# Redesigning a minibinder against the helicase RuvB

The target came from a bacterial protein of the RuvB family of Holliday junction DNA helicases.

Target sequence: NNEELALILQKAALKLNKNCEEKAALEIAKRSRSTPRIALRLLKRVRDFADVNDEENISLVRAYEALNSLGVNERGFDSMDLRYLELLTSAKGKAMGLASIAAALSEDENTVEDVIEPYLLANGYIERTAKGRIAS

Its binding site lay mostly on helices, where a hydrophobic patch (Leu5, Ile8, Leu9, Ala12, Leu16, Pro36 and Leu40) was bordered by lysines and arginines. The 68-residue binder met it with its second and third helices and the loop between them.

Starting sequence: SRLEELEELFYEVKEESDDDEEDLLLFAFIDEVLDGMRYGLDGFSEDTYYNIGKRALEEYREEKRRRQ

Co-folded model of the target and the binder:
Amino acid sequence: NNEELALILQKAALKLNKNCEEKAALEIAKRSRSTPRIALRLLKRVRDFADVNDEENISLVRAYEALNSLGVNERGFDSMDLRYLELLTSAKGKAMGLASIAAALSEDENTVEDVIEPYLLANGYIERTAKGRIAS
Amino acid sequence: SRLEELEELFYEVKEESDDDEEDLLLFAFIDEVLDGMRYGLDGFSEDTYYNIGKRALEEYREEKRRRQ
Repeated sequence: NNEELALILQKAALKLNKNCEEKAALEIAKRSRSTPRIALRLLKRVRDFADVNDEENISLVRAYEALNSLGVNERGFDSMDLRYLELLTSAKGKAMGLASIAAALSEDENTVEDVIEPYLLANGYIERTAKGRIAS
Repeated sequence: SRLEELEELFYEVKEESDDDEEDLLLFAFIDEVLDGMRYGLDGFSEDTYYNIGKRALEEYREEKRRRQ
């Protein structure tokens, strides 16, 4: 469950010399929909956000700010997933490149590729092809 | 055993990894899972640690296959 995942996340962060507050780890776990792979990606993004602000600790306030800026809601299923899928649906089966998708969503390519797409790929909602991404 | 199964899977995943920051977070995460199983830490069951660790490693491998 979310509490168990959060504790392990907190310990993993500490191994890498980052003190993640208990409540921050719980928020990350909740927004990952209890999916360890997604949780680790969110933890990385939150840590990067804290580093930009020269903070050694990952506080709940910072985690909340970083996760909200990424469009990830409390259920982990967020509006960005829907916007992504709607974008490909509007393309009527034509492949769209990563740069075009990122621009349309007003997001970094790394966020699209590393945060948004893994869930959609793992669940079969999209495919990556030589011409770009298509809806499955 | 479940511990040995997870240790083998972890070794296989490490052989496939590139040592980027995301992979290092995964490695630290699995190290804590394995320590929890080995030493009975924090009062969680062995099944809890096993399920969480196995999901993380299998999801990583599945993602790598899709990117090939």

All structures and binding outcomes here were computed, and none was measured. Each candidate was built from and compared with the baseline, the best design up to that point.

## F29H, Y49N, E62A and R67L

These replacements were predicted to weaken binding greatly. Binder Phe29 had reached from helix 2 into the hydrophobic patch, while Tyr49 on helix 3 had covered target Ile8. No reliable complex emerged afterward, probably because polar side chains suited that patch poorly.

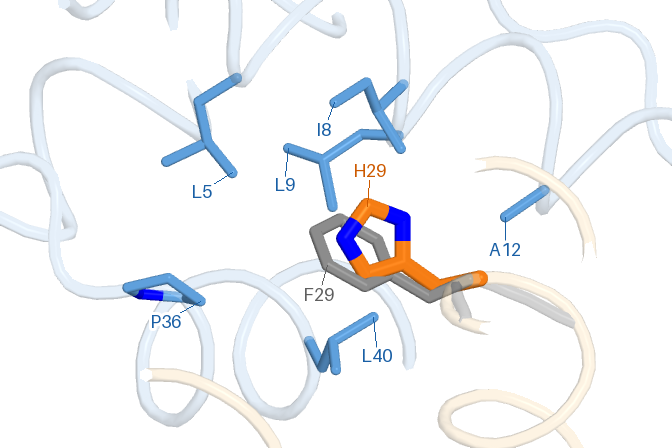
F29H on the earlier pose, with the old side chain gray, the new one orange and target residues, including Ile8 and Leu40, blue. Only one of the repeated predictions is pictured each time, with dashes for its possible hydrogen bonds; the text follows the consensus of the predictions, so the two can differ.

## L24E, D35E and R55N

This set was predicted to leave binding about unchanged, and it was not kept. On binder helix 2, Glu24 remained marginal and Glu35 gained a salt bridge to target Lys15. On helix 3, Asn55 still touched target Pro36 but lost arginine's hydrogen bond to the Ser34 backbone. Gains and losses may have cancelled.

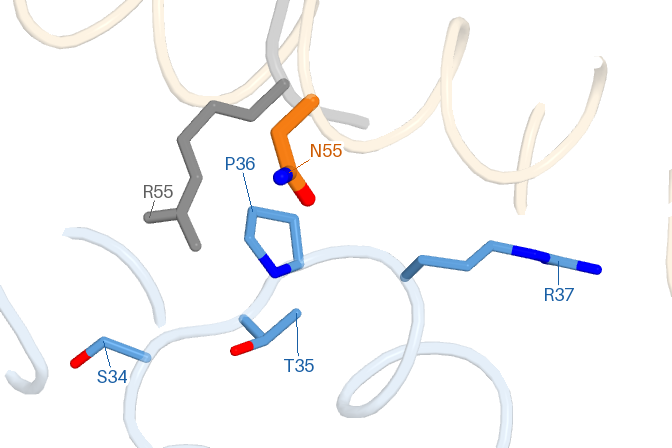
R55N beside target Ser34, Thr35 and Pro36.

## E21D, E32K and E63D

Together, these replacements were expected to help, and the candidate became the baseline. Binder Asp21 and Asp63 kept salt bridges to target Arg47 and Arg37 respectively, but lost those to Lys44 and Arg41. On helix 2, Lys32 still lay against target Lys11 and Lys15, while binder Asp31 took over the bridge to Lys15. Binder Leu25 also gained contact with target Leu40 and Leu43, so hydrophobic packing may have outweighed the lost charge pairs.

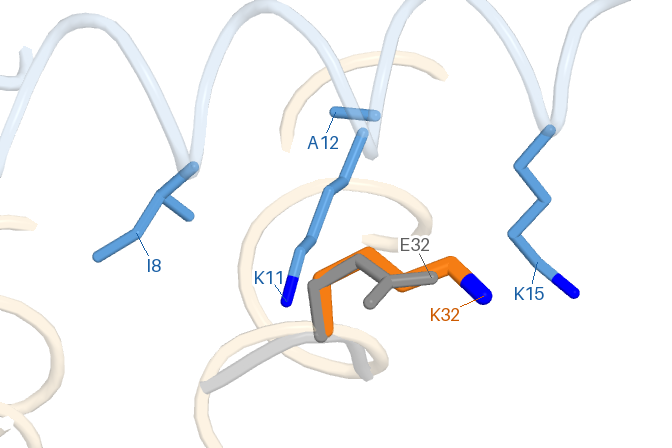
E32K beside target Lys11 and Lys15.

## D21Y, E59Q and D63N

This combination was predicted to diminish binding sharply. Binder Asp21 had paired with target Arg47, while Glu59 and Asp63 on helix 3 had held target Arg37. The candidate could not be placed reliably, plausibly because neutral residues no longer complemented that positive rim.

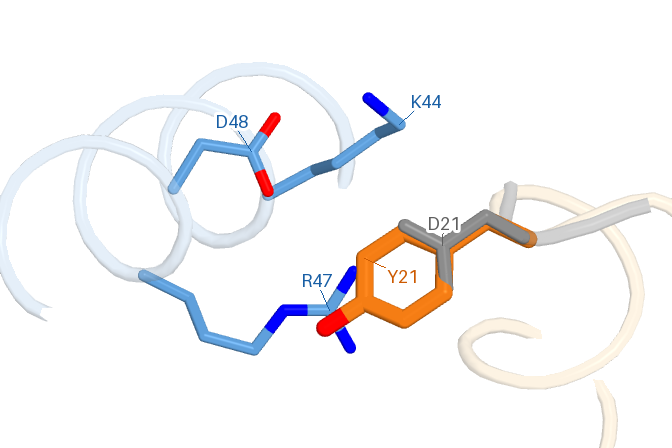
D21Y on the earlier pose, near target Lys44, Arg47 and Asp48.

## D21E, L24K and E59N

These changes were expected to hurt badly. Binder Glu21 retained the bridge to target Arg47, and binder Lys24 only grazed target Leu16. The shorter Asn59 lost the hydrogen bond to the target's Arg37 backbone, and binder Leu25 slipped off target Leu40. Those losses, or added positive charge near a basic surface, could be responsible.

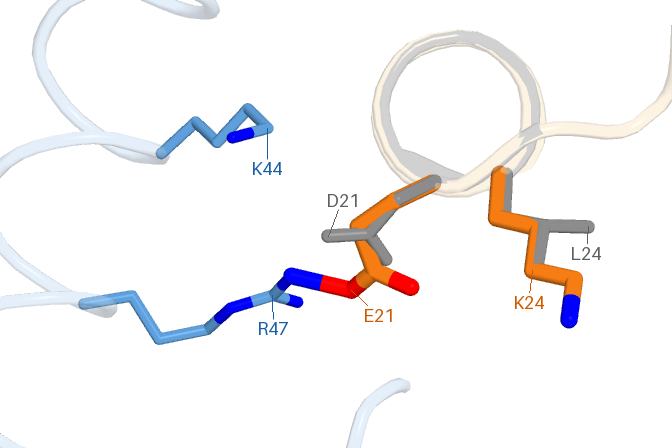
D21E and L24K near target Lys44 and Arg47, with the old binder overlaid on the new pose.

## A28F, T48Y and Y49L

This trio was predicted to be very harmful. Binder Ala28 had nestled among target Ala12, Lys15 and Leu16, while binder Thr48 and Tyr49 had touched target Glu4 and Ile8. No dependable arrangement followed, perhaps because phenylalanine overfilled alanine's space.

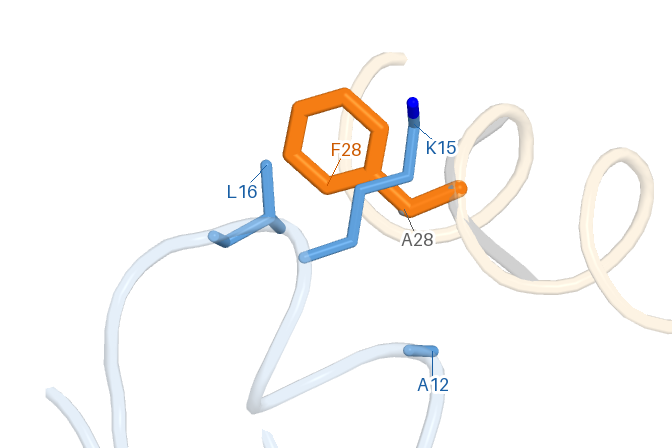
A28F on the earlier pose, against target Ala12, Lys15 and Leu16.

## A28I, F29Q and T48H

Making these replacements was predicted to weaken binding severely. The binder's placement became uncertain. Isoleucine added bulk at snug position 28, and glutamine put a polar group where Phe29 had met the hydrophobic patch. Either could have disrupted the fit.

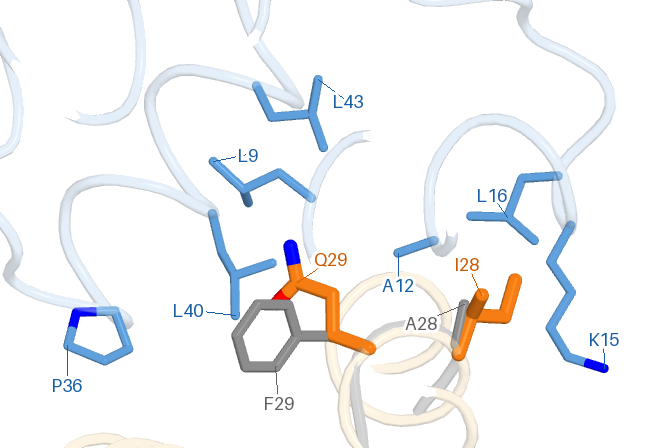
F29Q and A28I on the earlier pose, near target Leu9, Ala12, Leu16 and Leu40.

## L9E, D19L, L26Y and R55Q

This group was predicted to strengthen binding and was carried forward. On helix 2, Tyr26 rested against target Leu40, which leucine had only brushed. Binder Gln55 kept contact with target Pro36 while giving up hydrogen bonds to Ser34 and Thr35, and binder Glu62 gained a salt bridge to target Arg37. The new contacts perhaps offset packing lost by binder Leu25 and Phe29. Binder positions 9 and 19 made no lasting contact before or after.

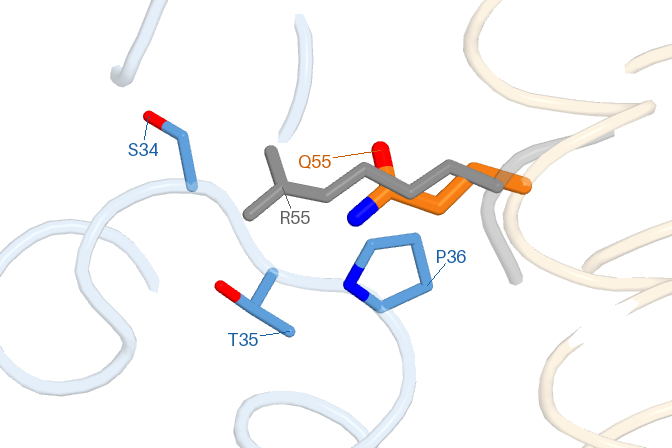
R55Q beside target Ser34, Thr35 and Pro36.

## D42G

On its own, D42G was predicted to boost binding, and it joined the baseline. In the binder's loop, Asp42 had touched target Leu7 and paired with Lys11, whereas glycine merely grazed Leu7. However, binder Lys32, Leu41 and Phe44 gained contacts with target Ala12, Lys11 and Glu3 respectively. Glycine's flexibility may have let the loop settle closer.

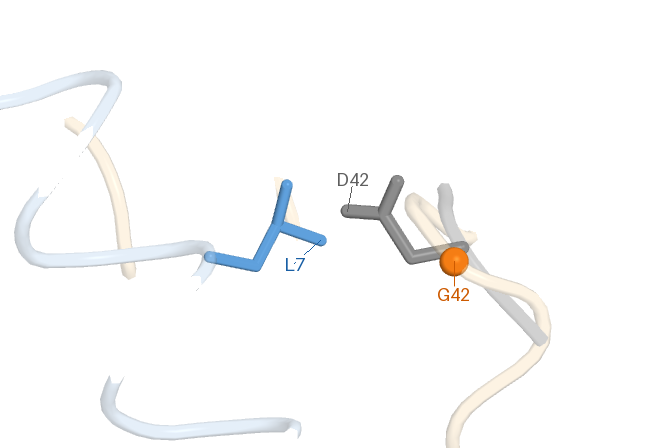
D42G near target Leu7, with the old binder overlaid on the new pose.

## Q55W

Tryptophan here was expected to hurt greatly. Binder Gln55 had leaned on target Pro36, and its replacement left no convincing complex. Arginine, asparagine and glutamine had all been accommodated, suggesting that the broad, rigid ring was the problem.

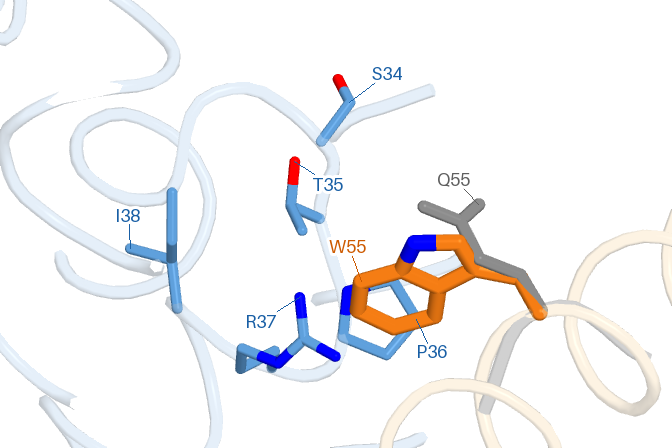
Q55W on the earlier pose, near target Thr35, Pro36 and Arg37.

## L24I, K32Y, F44I and Q55N

The four together were predicted to diminish binding steeply. Binder Lys32 had lain along target Lys11, Ala12 and Lys15, and binder Phe44 against target Glu3, Glu4 and Leu7. Reshaping those contacts may explain why no clear pose remained, since an earlier candidate had tolerated Asn55 and a change at position 24.

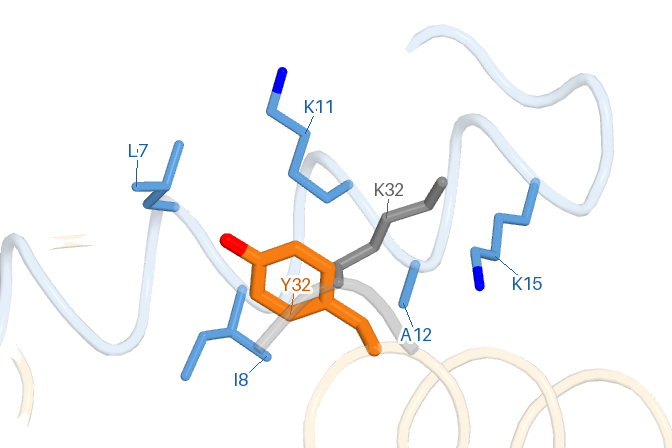
K32Y beside target Lys11, Ala12 and Lys15.

## L25W, L41Y, E59T and E62Y

This set was predicted to be highly harmful. The binder moved to another surface, with its Trp25 and Thr59 near target Leu82, its Tyr62 near target Val72 and its Tyr41 unengaged. Removing two acidic partners of target Arg37, or enlarging binder Leu25 beside target Leu16 and Lys44, may have dislodged it.

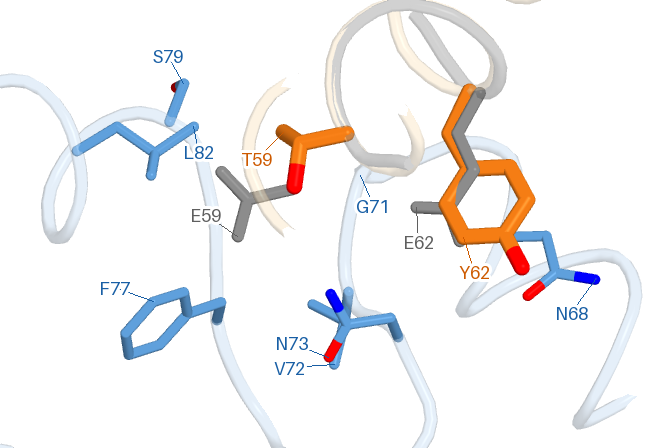
E62Y and E59T near target Asn68, Val72 and Leu82, with the old binder overlaid on the new pose.

## F29L

This single replacement was predicted to weaken binding drastically. Binder Phe29 had spanned target Leu5, Ile8, Leu9, Pro36 and Leu40, and leucine gave no trustworthy placement. Hydrophobicity alone seemed insufficient without the ring's size and shape.

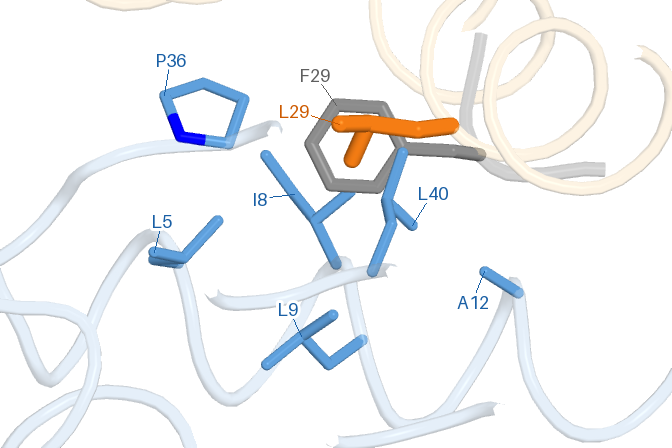
F29L among target Leu5, Ile8, Leu9, Pro36 and Leu40.

## D21F, D31E, V33L and E59A

These changes were expected to hurt substantially. They removed the binder's acidic groups facing target Arg47 and the Arg37 backbone, and lengthened its side chains against target Lys15 and Ile8. The pose became doubtful, possibly through loss of those polar anchors.

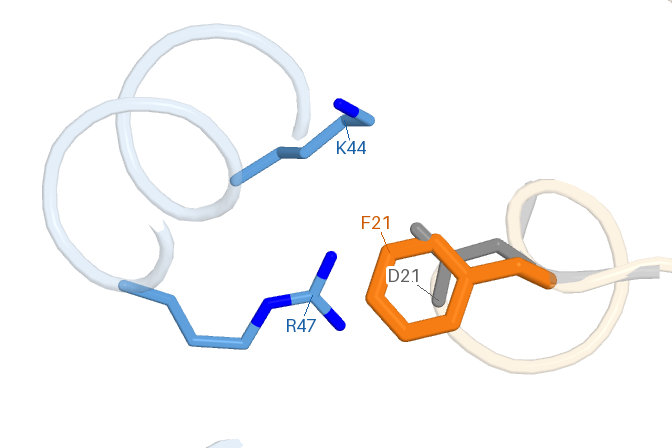
D21F on the earlier pose, near target Lys44 and Arg47.

## F29A, D31W and R66S

Combined, these were predicted to diminish binding greatly. Alanine removed the central ring, while the other replacements eliminated salt bridges from binder Asp31 to target Lys15 and from binder Arg66 to target Glu113 and Asp114. Any of these might explain the unresolved pose.

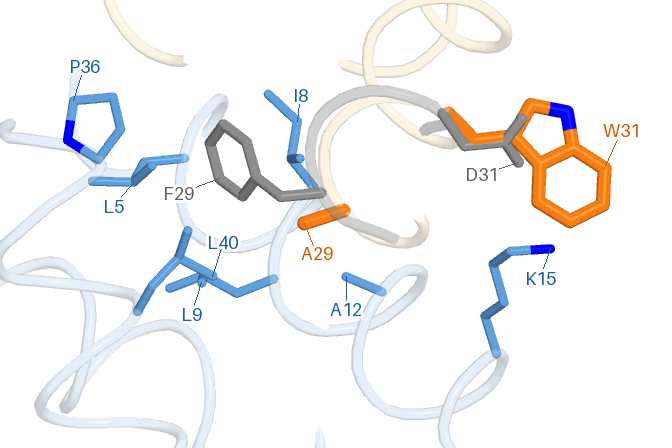
F29A and D31W on the earlier pose, near target Ile8, Lys15 and Leu40.

## K32M

Methionine at this position was predicted to be very harmful. Binder Lys32 had rested on target Lys11, Ala12 and Lys15, and no reliable complex formed without it. The contacts do not explain this, although both residues tolerated here, glutamate and lysine, were charged.

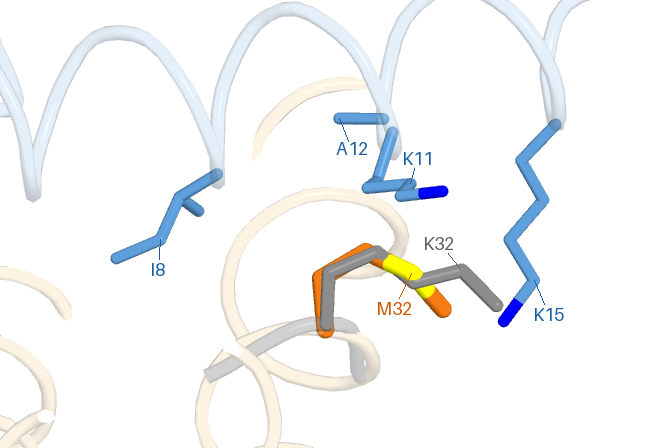
K32M beside target Lys11, Ala12 and Lys15.

## F44Y

F44Y was expected to hurt severely. The binder's loop phenylalanine had pressed against target Glu3, Glu4 and Leu7, and tyrosine left the placement uncertain. Its extra hydroxyl may have lacked room.

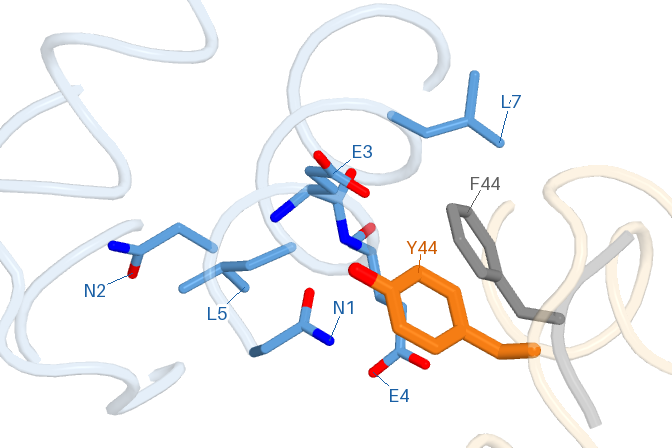
F44Y on the earlier pose, near target Glu3, Glu4 and Leu7.

## L24V, L25W, D31I and A56R

This combination was predicted to weaken binding sharply. Binder Leu25 had touched target Leu16 and Lys44, and binder Ala56 had sat against target Pro36. Crowding there, along with losing the bridge to target Lys15, could explain the lack of a credible pose.

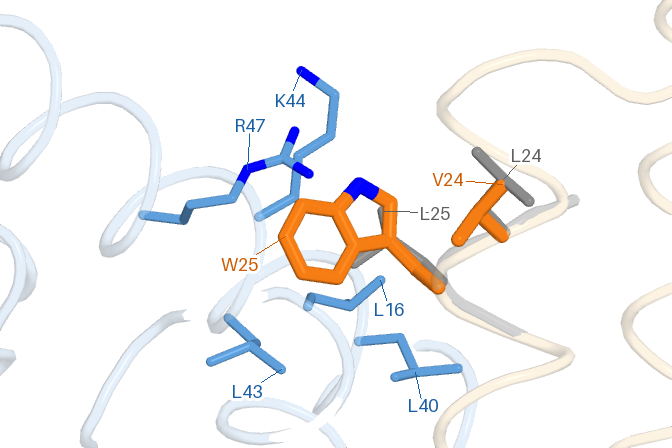
L25W and L24V on the earlier pose, near target Leu16, Leu40 and Lys44.

## The final design

The best design was the D42G candidate, which also carried L9E, D19L, E21D, L26Y, E32K, R55Q and E63D. It was predicted to bind far better than the start, with a confidently modelled interface.

Final sequence: SRLEELEEEFYEVKEESDLDDEDLLYFAFIDKVLDGMRYGLGGFSEDTYYNIGKQALEEYREDKRRRQ

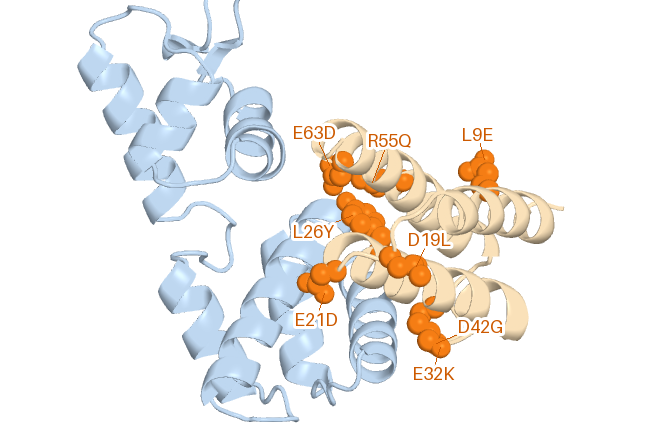
The final complex, with the target pale blue, the binder pale orange and side chains differing from the start as orange spheres.

## What this target wants

The predictions favored phenylalanine at binder position 29 in the hydrophobic patch, supported by Leu25, Tyr26, Val33 and a small Ala28. They preferred lysine to methionine at 32 and, in the loop, glycine at 42 and phenylalanine at 44. Around the rim, the best design placed acidic binder residues against positive target ones: Asp21 at Arg47, Asp31 at Lys15, and Glu59, Glu62 and Asp63 at Arg37.

Single replacements argued against shrinking binder Phe29, adding a hydroxyl at 44 or putting tryptophan at 55. Less directly, since these changes came in groups, the predictions also disfavored removing the rim's acidic partners or adding bulk at 25, 28 and 56.